The starting design is a 90-residue minibinder that lays two helices across a mostly helical surface of its target, the osmotically inducible protein OsmC from Bacteroidota.

Target sequence: MEKITAHIGTQNYKVDVQGAKQTLIIDEPAELGGQDLGVNPKELLAASLGACTSITLKMYANHKGWDLTDVNIEVTFDWDKENSKSFFTRKIELIGNLDDTQRQRLLKIADSCPVHKVFMNPAEVTTVLV

Starting binder sequence: GSMLTVELNIPAKELSKGMKNFLDAFVDFAEDLGADVSVDEDDDELDITVTIDKDVKMSKNDIAFGRVLMDTADAYGLRALYNFLKRFLQ

Modelled complex:
Amino acid sequence: MEKITAHIGTQNYKVDVQGAKQTLIIDEPAELGGQDLGVNPKELLAASLGACTSITLKMYANHKGWDLTDVNIEVTFDWDKENSKSFFTRKIELIGNLDDTQRQRLLKIADSCPVHKVFMNPAEVTTVLV
Amino acid sequence: GSMLTVELNIPAKELSKGMKNFLDAFVDFAEDLGADVSVDEDDDELDITVTIDKDVKMSKNDIAFGRVLMDTADAYGLRALYNFLKRFLQ
């Protein structure tokens, strides 16, 4: 079970997040009233998918001994209001001495990360006051 | 040494494209480690049997990808596969 805590105080938009051992700041651009101190919540959703995808590709290539030196990934998040669905698009650049067969295999491997599976299913959220 | 076996029997109605791709990644990984793999798919189900030496040598890179597969098996609720993979991540 993964667990984080999040805290917002008197500064609008600035959220201090604590994971098991690490921290991050979530914020908004100054143009929107934030402090430019971190990505915003929607960007964090896209980042989780991008990071999971990149790790999966790199770990697989390392296992195979394939020459994948870098993965660059652009993840876009959008909302389909007519179907009340979010959708994410991944645009993946694979850098290294790879042939077409290896590249097609890596494209399929991109679906084998746990965060991808989480995004493919409806989530359930329970809320309580403490 | 001793051999370890996992059997996966997935009804076709539960077999999404994503799960197929994931199970294919697991089969590929098992074959890379020298496992004996049997895959049989028909209109009703997908059956996978993997048998491997429990003392198989795994590099750091093998372990790293194995952990990705283990976490993904957990996300799919594939308990037998999760437990099978967990035995190699020491």
């Amino acid at each position: 079970m993964e667990k984080i805590t999040a805290h917002i105080g008197t500064q609008n938009y600035k959220v201090d997040v604590q994971g098991a051992k690490q921290t991050l700041i979530i914020d908004e651009p100054a143009e929107l009233g934030g402090q430019d101190l971190g990505v915003n919540p929607k960007e964090l959703l896209a980042a989780s998918l991008g990071a999971c995808t990149s790790i999966t590709l790199k770990m697989y290539a390392n296992h195979k001994g394939w020459d994948l030196t870098d993965v660059n990934i652009e993840v876009t998040f959008d909302w389909d209001k007519e179907n009340s669905k979010s959708f994410f698009t991944r645009k993946i650049e694979l850098i290294g001495n790879l042939d077409d067969t290896q590249r097609q295999r890596l494209l399929k491997i991109a679906d084998s990360c746990p965060v991808h599976k989480v995004f493919m299913n409806p989530a359930e959220v329970t809320t309580v006051l403490v | 040494g001793s051999m370890l076996t996992v059997e996966l029997n997935i009804p076709a109605k539960e077999l999404s494209k994503g799960m197929k791709n994931f199970l294919d990644a697991f089969v590929d990984f098992a074959e890379d480690l020298g496992a004996d793999v049997s895959v049989d798919e028909d209109d009703d189900e997908l059956d996978i049997t993997v048998t491997i030496d429990k003392d198989v040598k795994m590099s750091k890179n093998d372990i790293a990808f194995g952990r990705v597969l283990m976490d993904t098996a957990d996300a799919y609720g594939l308990r037998a596969l999760y437990n099978f993979l967990k035995r190699f991540l020491q």

On the binder's first helix, Asp24, Asp28 and Asp32 form salt bridges with a basic patch made of the target's Lys64, Arg105 and Lys108. The second helix sets Phe65 and Val68 against the target's Thr56, Met59, Tyr60 and His63, then runs on toward its Pro114 and Lys117. All structures and binding outcomes here are computed predictions, not measurements.

## A64N and V68N

Binder Ala64 and Val68 both rest on the target's Met59, and Val68 also meets its Thr56. What happens if both become asparagine?

The pair is predicted to be tolerated, without gain, so the starting sequence remains the working design. Asn68 hydrogen-bonds to Thr56 and still meets Met59, which Asn64 only grazes. The new bond may offset the lost nonpolar contact.

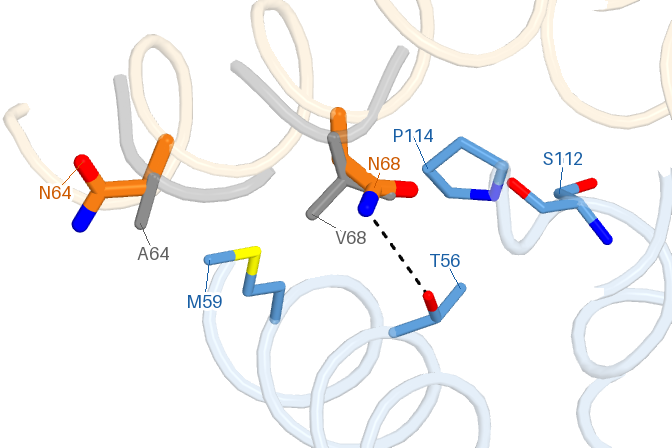
V68N and A64N beside target Thr56, Met59, Ser112 and Pro114, with old side chains gray, new ones orange and target residues blue. In every panel, a dashed line is a polar contact in that particular model; the text counts only contacts that most of the models share.

## D32Q and A75S

Binder Asp32 bonds to the target's His63 and Lys64, while Ala75 lies against its Pro114 and Lys117. How do glutamine and serine fare in their places?

This variant is predicted to bind worse. Gln32 hydrogen-bonds to both partners and Ser75 to the Pro114 backbone, but the salt bridge to Lys64 is gone. Neutral bonds may be a poor substitute for that charge pair.

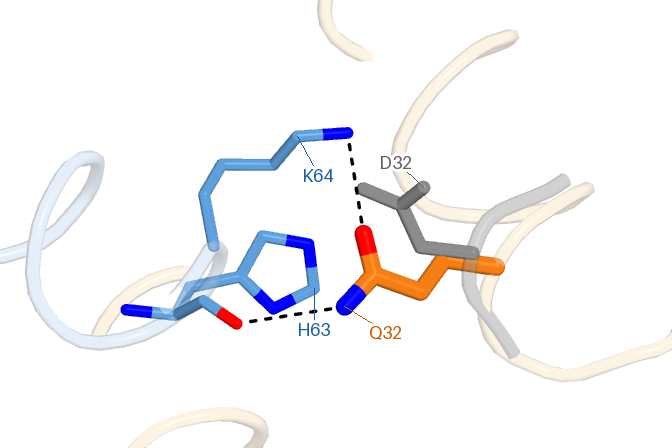
D32Q with target His63 and Lys64.

## F22L and F65H

Binder Phe22 only brushes the target's Ser112, whereas Phe65 sits against its Met59, Tyr60 and His63. What follows from leucine at 22 and histidine at 65?

The replacements are expected to hurt badly. Leu22 stays marginal, and His65 loses Met59. A smaller, more polar ring probably suits this patch less well, though position 22 may contribute.

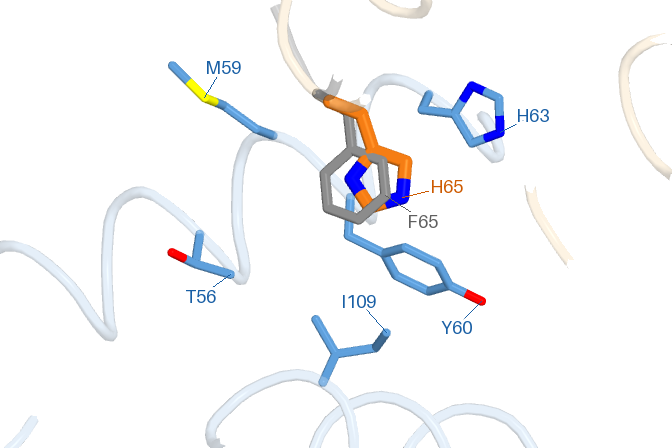
F65H among target Met59, Tyr60 and His63.

## A64I and F65L

Binder Ala64 and Phe65 share the target's Met59. What if the first grows to isoleucine while the second becomes leucine?

Predicted binding is far worse. Ile64 keeps Met59, but Leu65 lets go of it, and binder Asp28 loses its salt bridge to target Arg105. Added bulk next door apparently cannot stand in for the ring's reach.

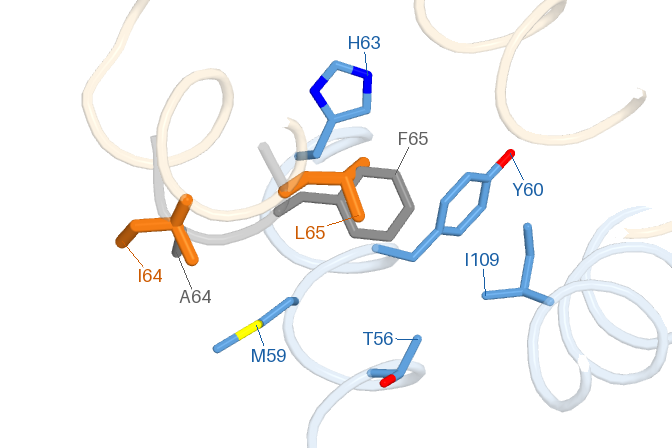
F65L and A64I near target Thr56, Met59, Tyr60 and His63.

## F65T and T72M

Binder Thr72 hydrogen-bonds to the backbone of target Ser112. How does methionine do there, with threonine replacing binder Phe65 against target Met59, Tyr60 and His63?

The combination is predicted to be severely damaging. The binder cannot be placed reliably, so there are no contacts to interpret. Removing both a large ring and a hydrogen-bonding group is a plausible cause.

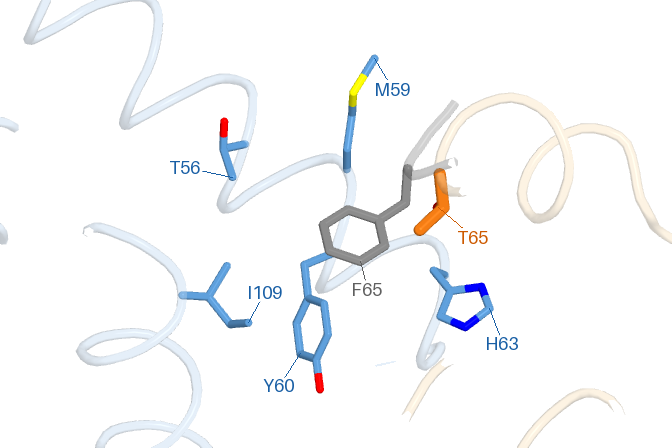
F65T shown with target Met59, Tyr60 and His63.

## A25I and F65M

Binder Ala25 scarcely reaches the target's Arg105, Ile109 and Ser112. What if it becomes isoleucine, and methionine takes Phe65's place on target Met59, Tyr60 and His63?

Predicted binding is about level, and the working design stays. Met65 keeps all three partners, while Ile25 meets Ile109. A long, flexible side chain may imitate the ring, or Ile25 may be covering a loss.

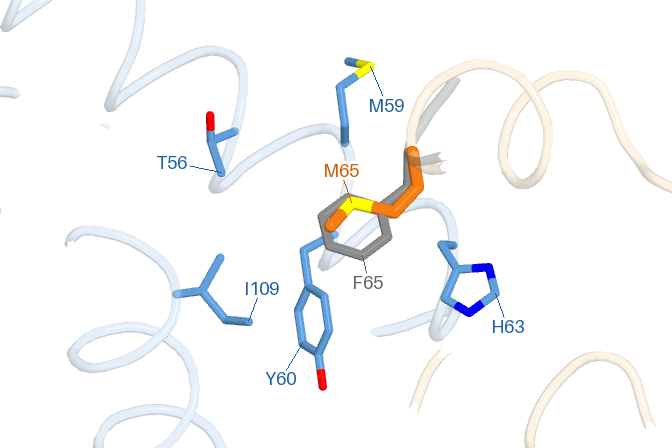
F65M beside target Met59, Tyr60, His63 and Ile109.

## N61Y and Y76Q

Binder Asn61 hydrogen-bonds to the backbone of target Asn62, and binder Tyr76 leans on target Lys117. What do tyrosine at 61 and glutamine at 76 change?

They are expected neither to help nor to hurt, and are not kept. Both still touch their partners, although the bond to Asn62 disappears, which suggests that it is dispensable here.

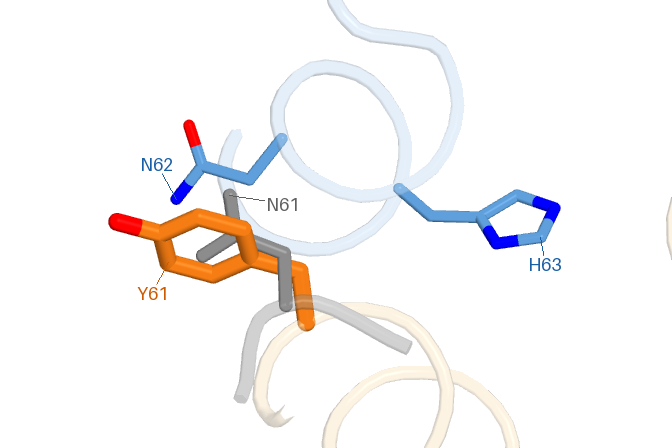
N61Y with target Asn62 and His63.

## A25M and D28Q

Binder Asp28 hydrogen-bonds to the target's Tyr60 and pairs with its Lys64 and Arg105. How does glutamine compare, alongside methionine for the binder's lightly engaged Ala25?

The variant is predicted to bind worse. Met25 reaches target Ile109 and Ser112, but Gln28 makes only a hydrogen bond to Arg105. Losing the salt bridges likely outweighs the added packing.

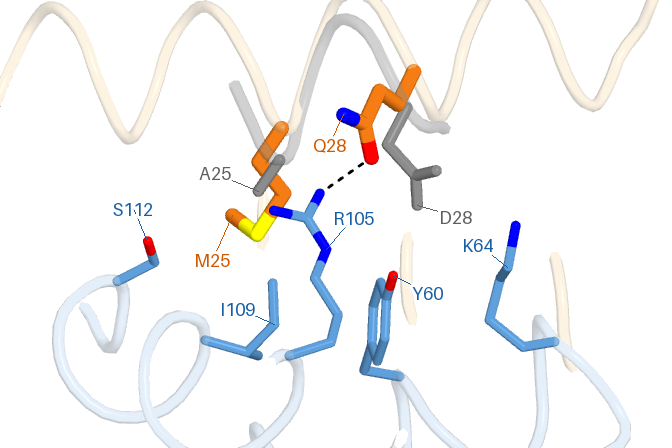
D28Q and A25M among target Tyr60, Lys64, Arg105, Ile109 and Ser112.

## D32E and V68P

Binder Asp32 engages target His63 and Lys64, and binder Val68 covers target Thr56 and Met59. What comes of glutamate at 32 and proline at 68?

A large loss of binding is predicted. Glu32 keeps the salt bridge but drops the hydrogen bond to His63, and Pro68 hardly contacts the target. Proline, which lacks the backbone NH a helix relies on, is the likelier cause.

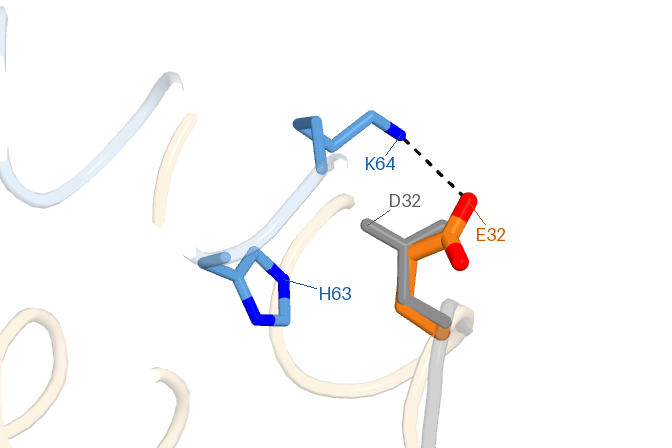
D32E beside target His63 and Lys64.

## G18S and D28E

Binder Gly18 has no consistent partner, while Asp28 links the target's Tyr60, Lys64 and Arg105. What happens with serine at 18 and glutamate at 28?

The pair is predicted to be advantageous and enters the working design. Glu28 retains the hydrogen bond and salt bridges and now also lies against Tyr60. Ser18 meets target Asp111, and binder Phe22 settles on target Ser112. Extra reach with the same charge may explain the gain, though either replacement could be responsible.

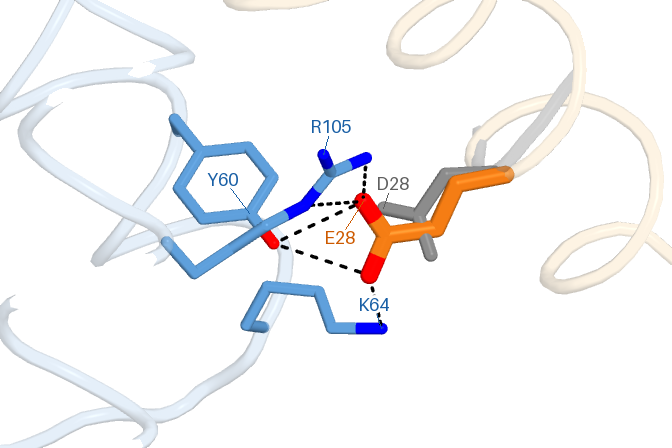
D28E with target Tyr60, Lys64 and Arg105.

## N21A and E28L

Binder Asn21 touches the target's Lys108 and hydrogen-bonds to its Asp111, while Glu28 holds its Tyr60, Lys64 and Arg105. How do alanine and leucine serve instead?

They are expected to hurt greatly. Ala21 makes only faint contact, Leu28 merely rests on Arg105, and binder Asp24 loses its salt bridge to that arginine. This charged surface seems to need polar partners.

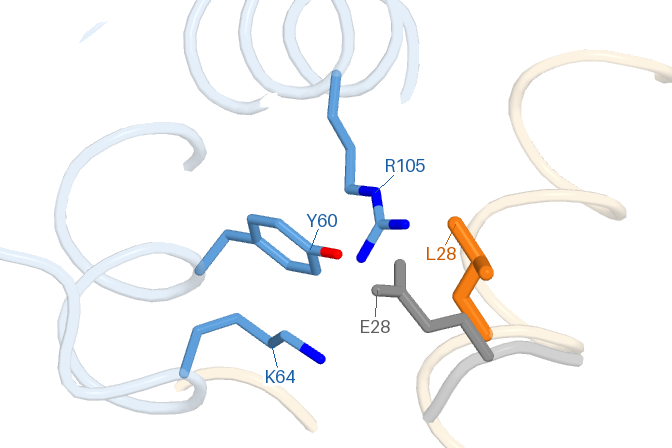
E28L near target Tyr60, Lys64 and Arg105.

## V68L and L78D

Binder Val68 touches the target's Thr56 and Met59, while the binder's loop residue Leu78 has no lasting target contact. What if they become leucine and aspartate, respectively?

This variant is predicted to bind better and becomes the working design. Leu68 keeps both partners and extends to target Pro114, which binder Ala75 releases. Fuller nonpolar packing is the likely reason, although Asp78, still without a partner, could act indirectly.

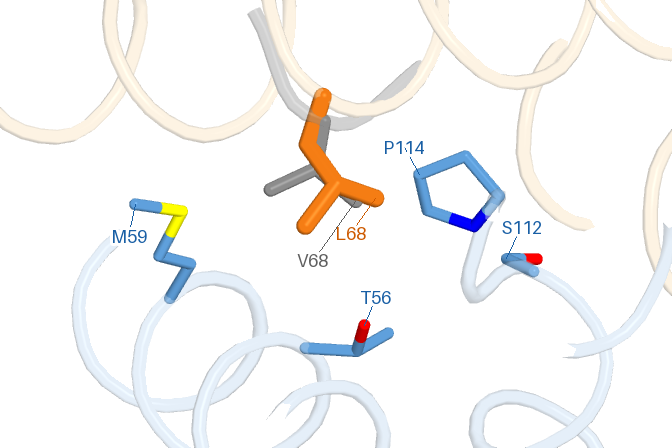
V68L among target Thr56, Met59, Ser112 and Pro114.

## F29Q and N61Y

Binder Phe29 lies against target His63, and binder Asn61 bonds to target Asn62. What is the effect of glutamine at 29 with tyrosine at 61?

It is predicted to be very damaging. Both still touch their partners, but binder Asp32 no longer nestles against target His63 and Lys64. Since N61Y appeared in a tolerated pair earlier, suspicion falls on losing Phe29, whose ring may brace this region.

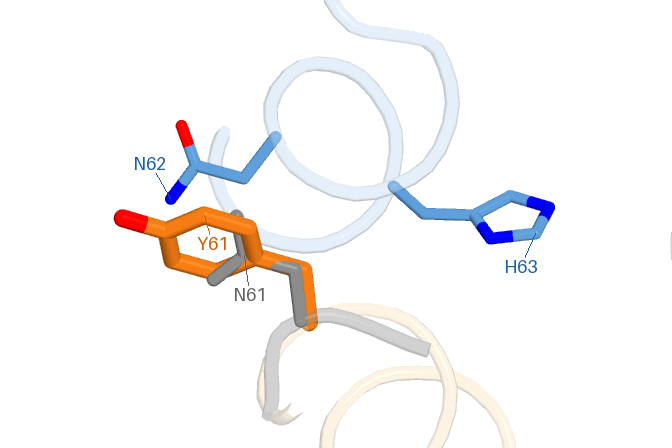
N61Y beside target Asn62 and His63.

## D62Y and L68W

Binder Asp62 hydrogen-bonds to the target's His63, and Leu68 spans its Thr56, Met59 and Pro114. How do tyrosine at 62 and tryptophan at 68 fit?

Much worse binding is predicted. Trp68 adds target Ser112 and Cys113 and bonds to Thr56, and Tyr62 rests on His63. However, His63 loses its hydrogen bonds to binder positions 62 and 32 and its contact with Phe29. The bulky rings may displace their neighbours.

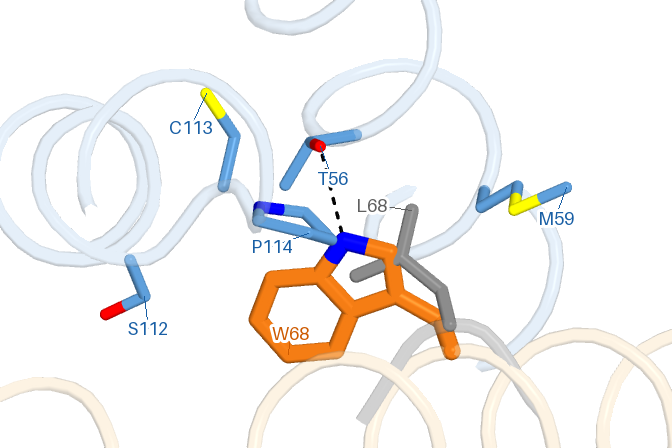
L68W with target Thr56, Met59, Ser112, Cys113 and Pro114.

## S18N and F65A

Binder Ser18 touches the target's Asp111, and Phe65 covers its Met59, Tyr60 and His63. What results from asparagine at 18 and alanine at 65?

The pair is expected to hurt severely. Asn18 shifts to target His116, and Ala65 retains only His63. A methyl group probably leaves much of the ring's space empty.

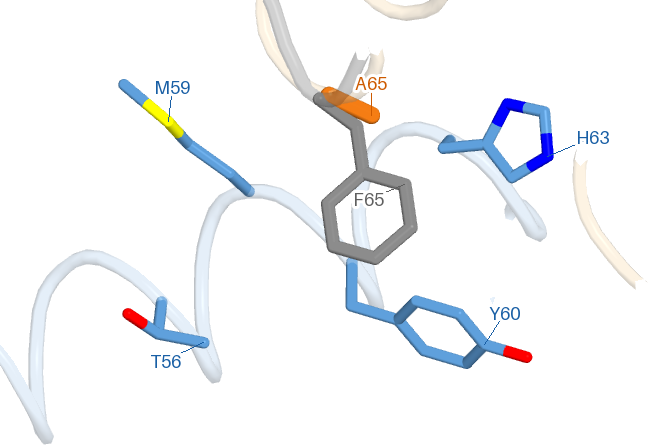
F65A near target Thr56, Met59, Tyr60 and His63.

## N61K and T72A

Binder Asn61 and Thr72 hydrogen-bond to the target backbone at Asn62 and Ser112, respectively. What if lysine and alanine take over?

The variant is predicted to bind worse. Lys61 still touches Asn62 and Ala72 touches target Pro114, but both hydrogen bonds vanish. Thr72's may matter more, since an earlier variant managed without Asn61's.

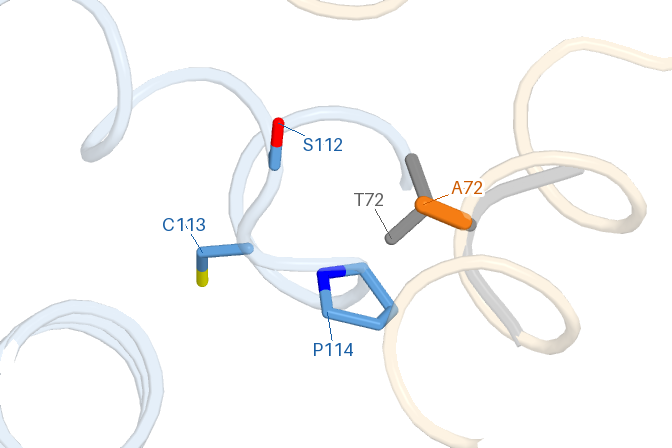
T72A beside target Ser112, Cys113 and Pro114.

## A25E and F65L

Binder Ala25 skims the target's Arg105, Ile109 and Ser112, and Phe65 presses on its Met59, Tyr60 and His63. How do glutamate at 25 and leucine at 65 fare?

They are predicted to be highly damaging. Leu65 keeps all three partners, and Glu25 meets Tyr60 and Ile109 and bonds to Ser112, so these contacts alone do not explain it. Burying a charge may be costly, and binder Ser18, Phe22 and Asp24 each lose an interaction.

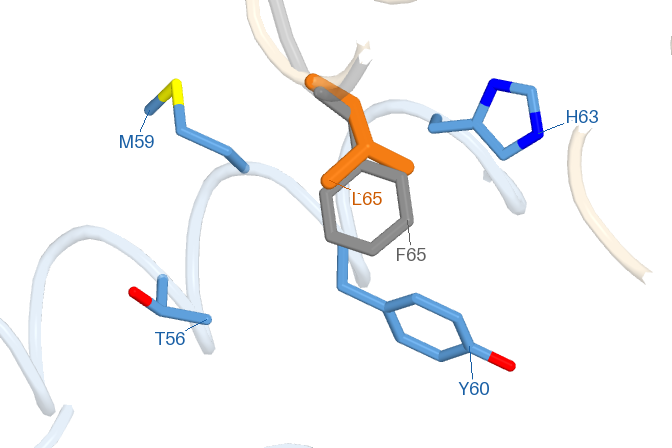
F65L with target Thr56, Met59, Tyr60 and His63.

## A25F and Y76Q

What if binder Ala25, just within reach of target Arg105, Ile109 and Ser112, becomes phenylalanine, while glutamine replaces binder Tyr76 against target Lys117?

The replacements are predicted to be tolerated but bring no clear gain, and are not kept. Phe25 contacts target Tyr60, Arg105, Lys108 and Ile109, and Gln76 hydrogen-bonds to Lys117. Binder Ser18 and Asn21 lose interactions with target Asp111, perhaps cancelling the additions.

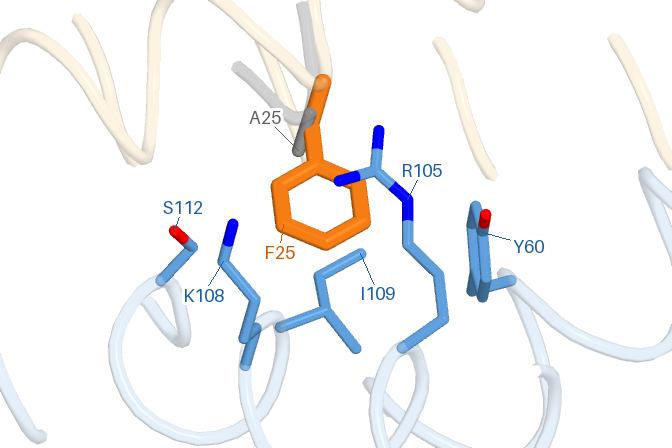
A25F among target Tyr60, Arg105, Lys108, Ile109 and Ser112.

## The resulting design

The best design overall carries G18S, D28E, V68L and L78D, and is predicted to bind far better than the start.

Final binder sequence: GSMLTVELNIPAKELSKSMKNFLDAFVEFAEDLGADVSVDEDDDELDITVTIDKDVKMSKNDIAFGRLLMDTADAYGDRALYNFLKRFLQ

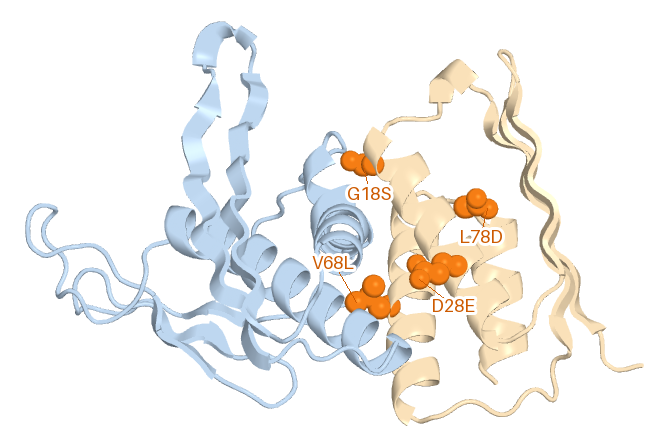
The final complex, with the target pale blue, the binder pale orange and side chains that differ from the start as orange spheres.

Because replacements came in pairs, preferences at single positions are inferences. On the binder's second helix, the predictions favor a large nonpolar residue at 65 against target Met59, Tyr60 and His63: phenylalanine, or possibly methionine alongside Ile25. They favor leucine at 68, reaching from target Thr56 to Pro114, and threonine at 72 to bond with the target's Ser112 backbone.

On the first helix, they favor acidic Glu28 and Asp32 facing the target's basic patch, and polar Asn21 beside its Asp111. Binder Phe29, Asp32 and Asp62 appear worth preserving around target His63, while binder positions 25 and 76 allow some variety.

The predictions argue against neutralizing the acids at binder positions 28 and 32, a short or polar residue at 65, proline or tryptophan at 68, and glutamate at 25. They favor modest extensions that preserve the main polar bonds over bulky ones that gain contacts at their expense.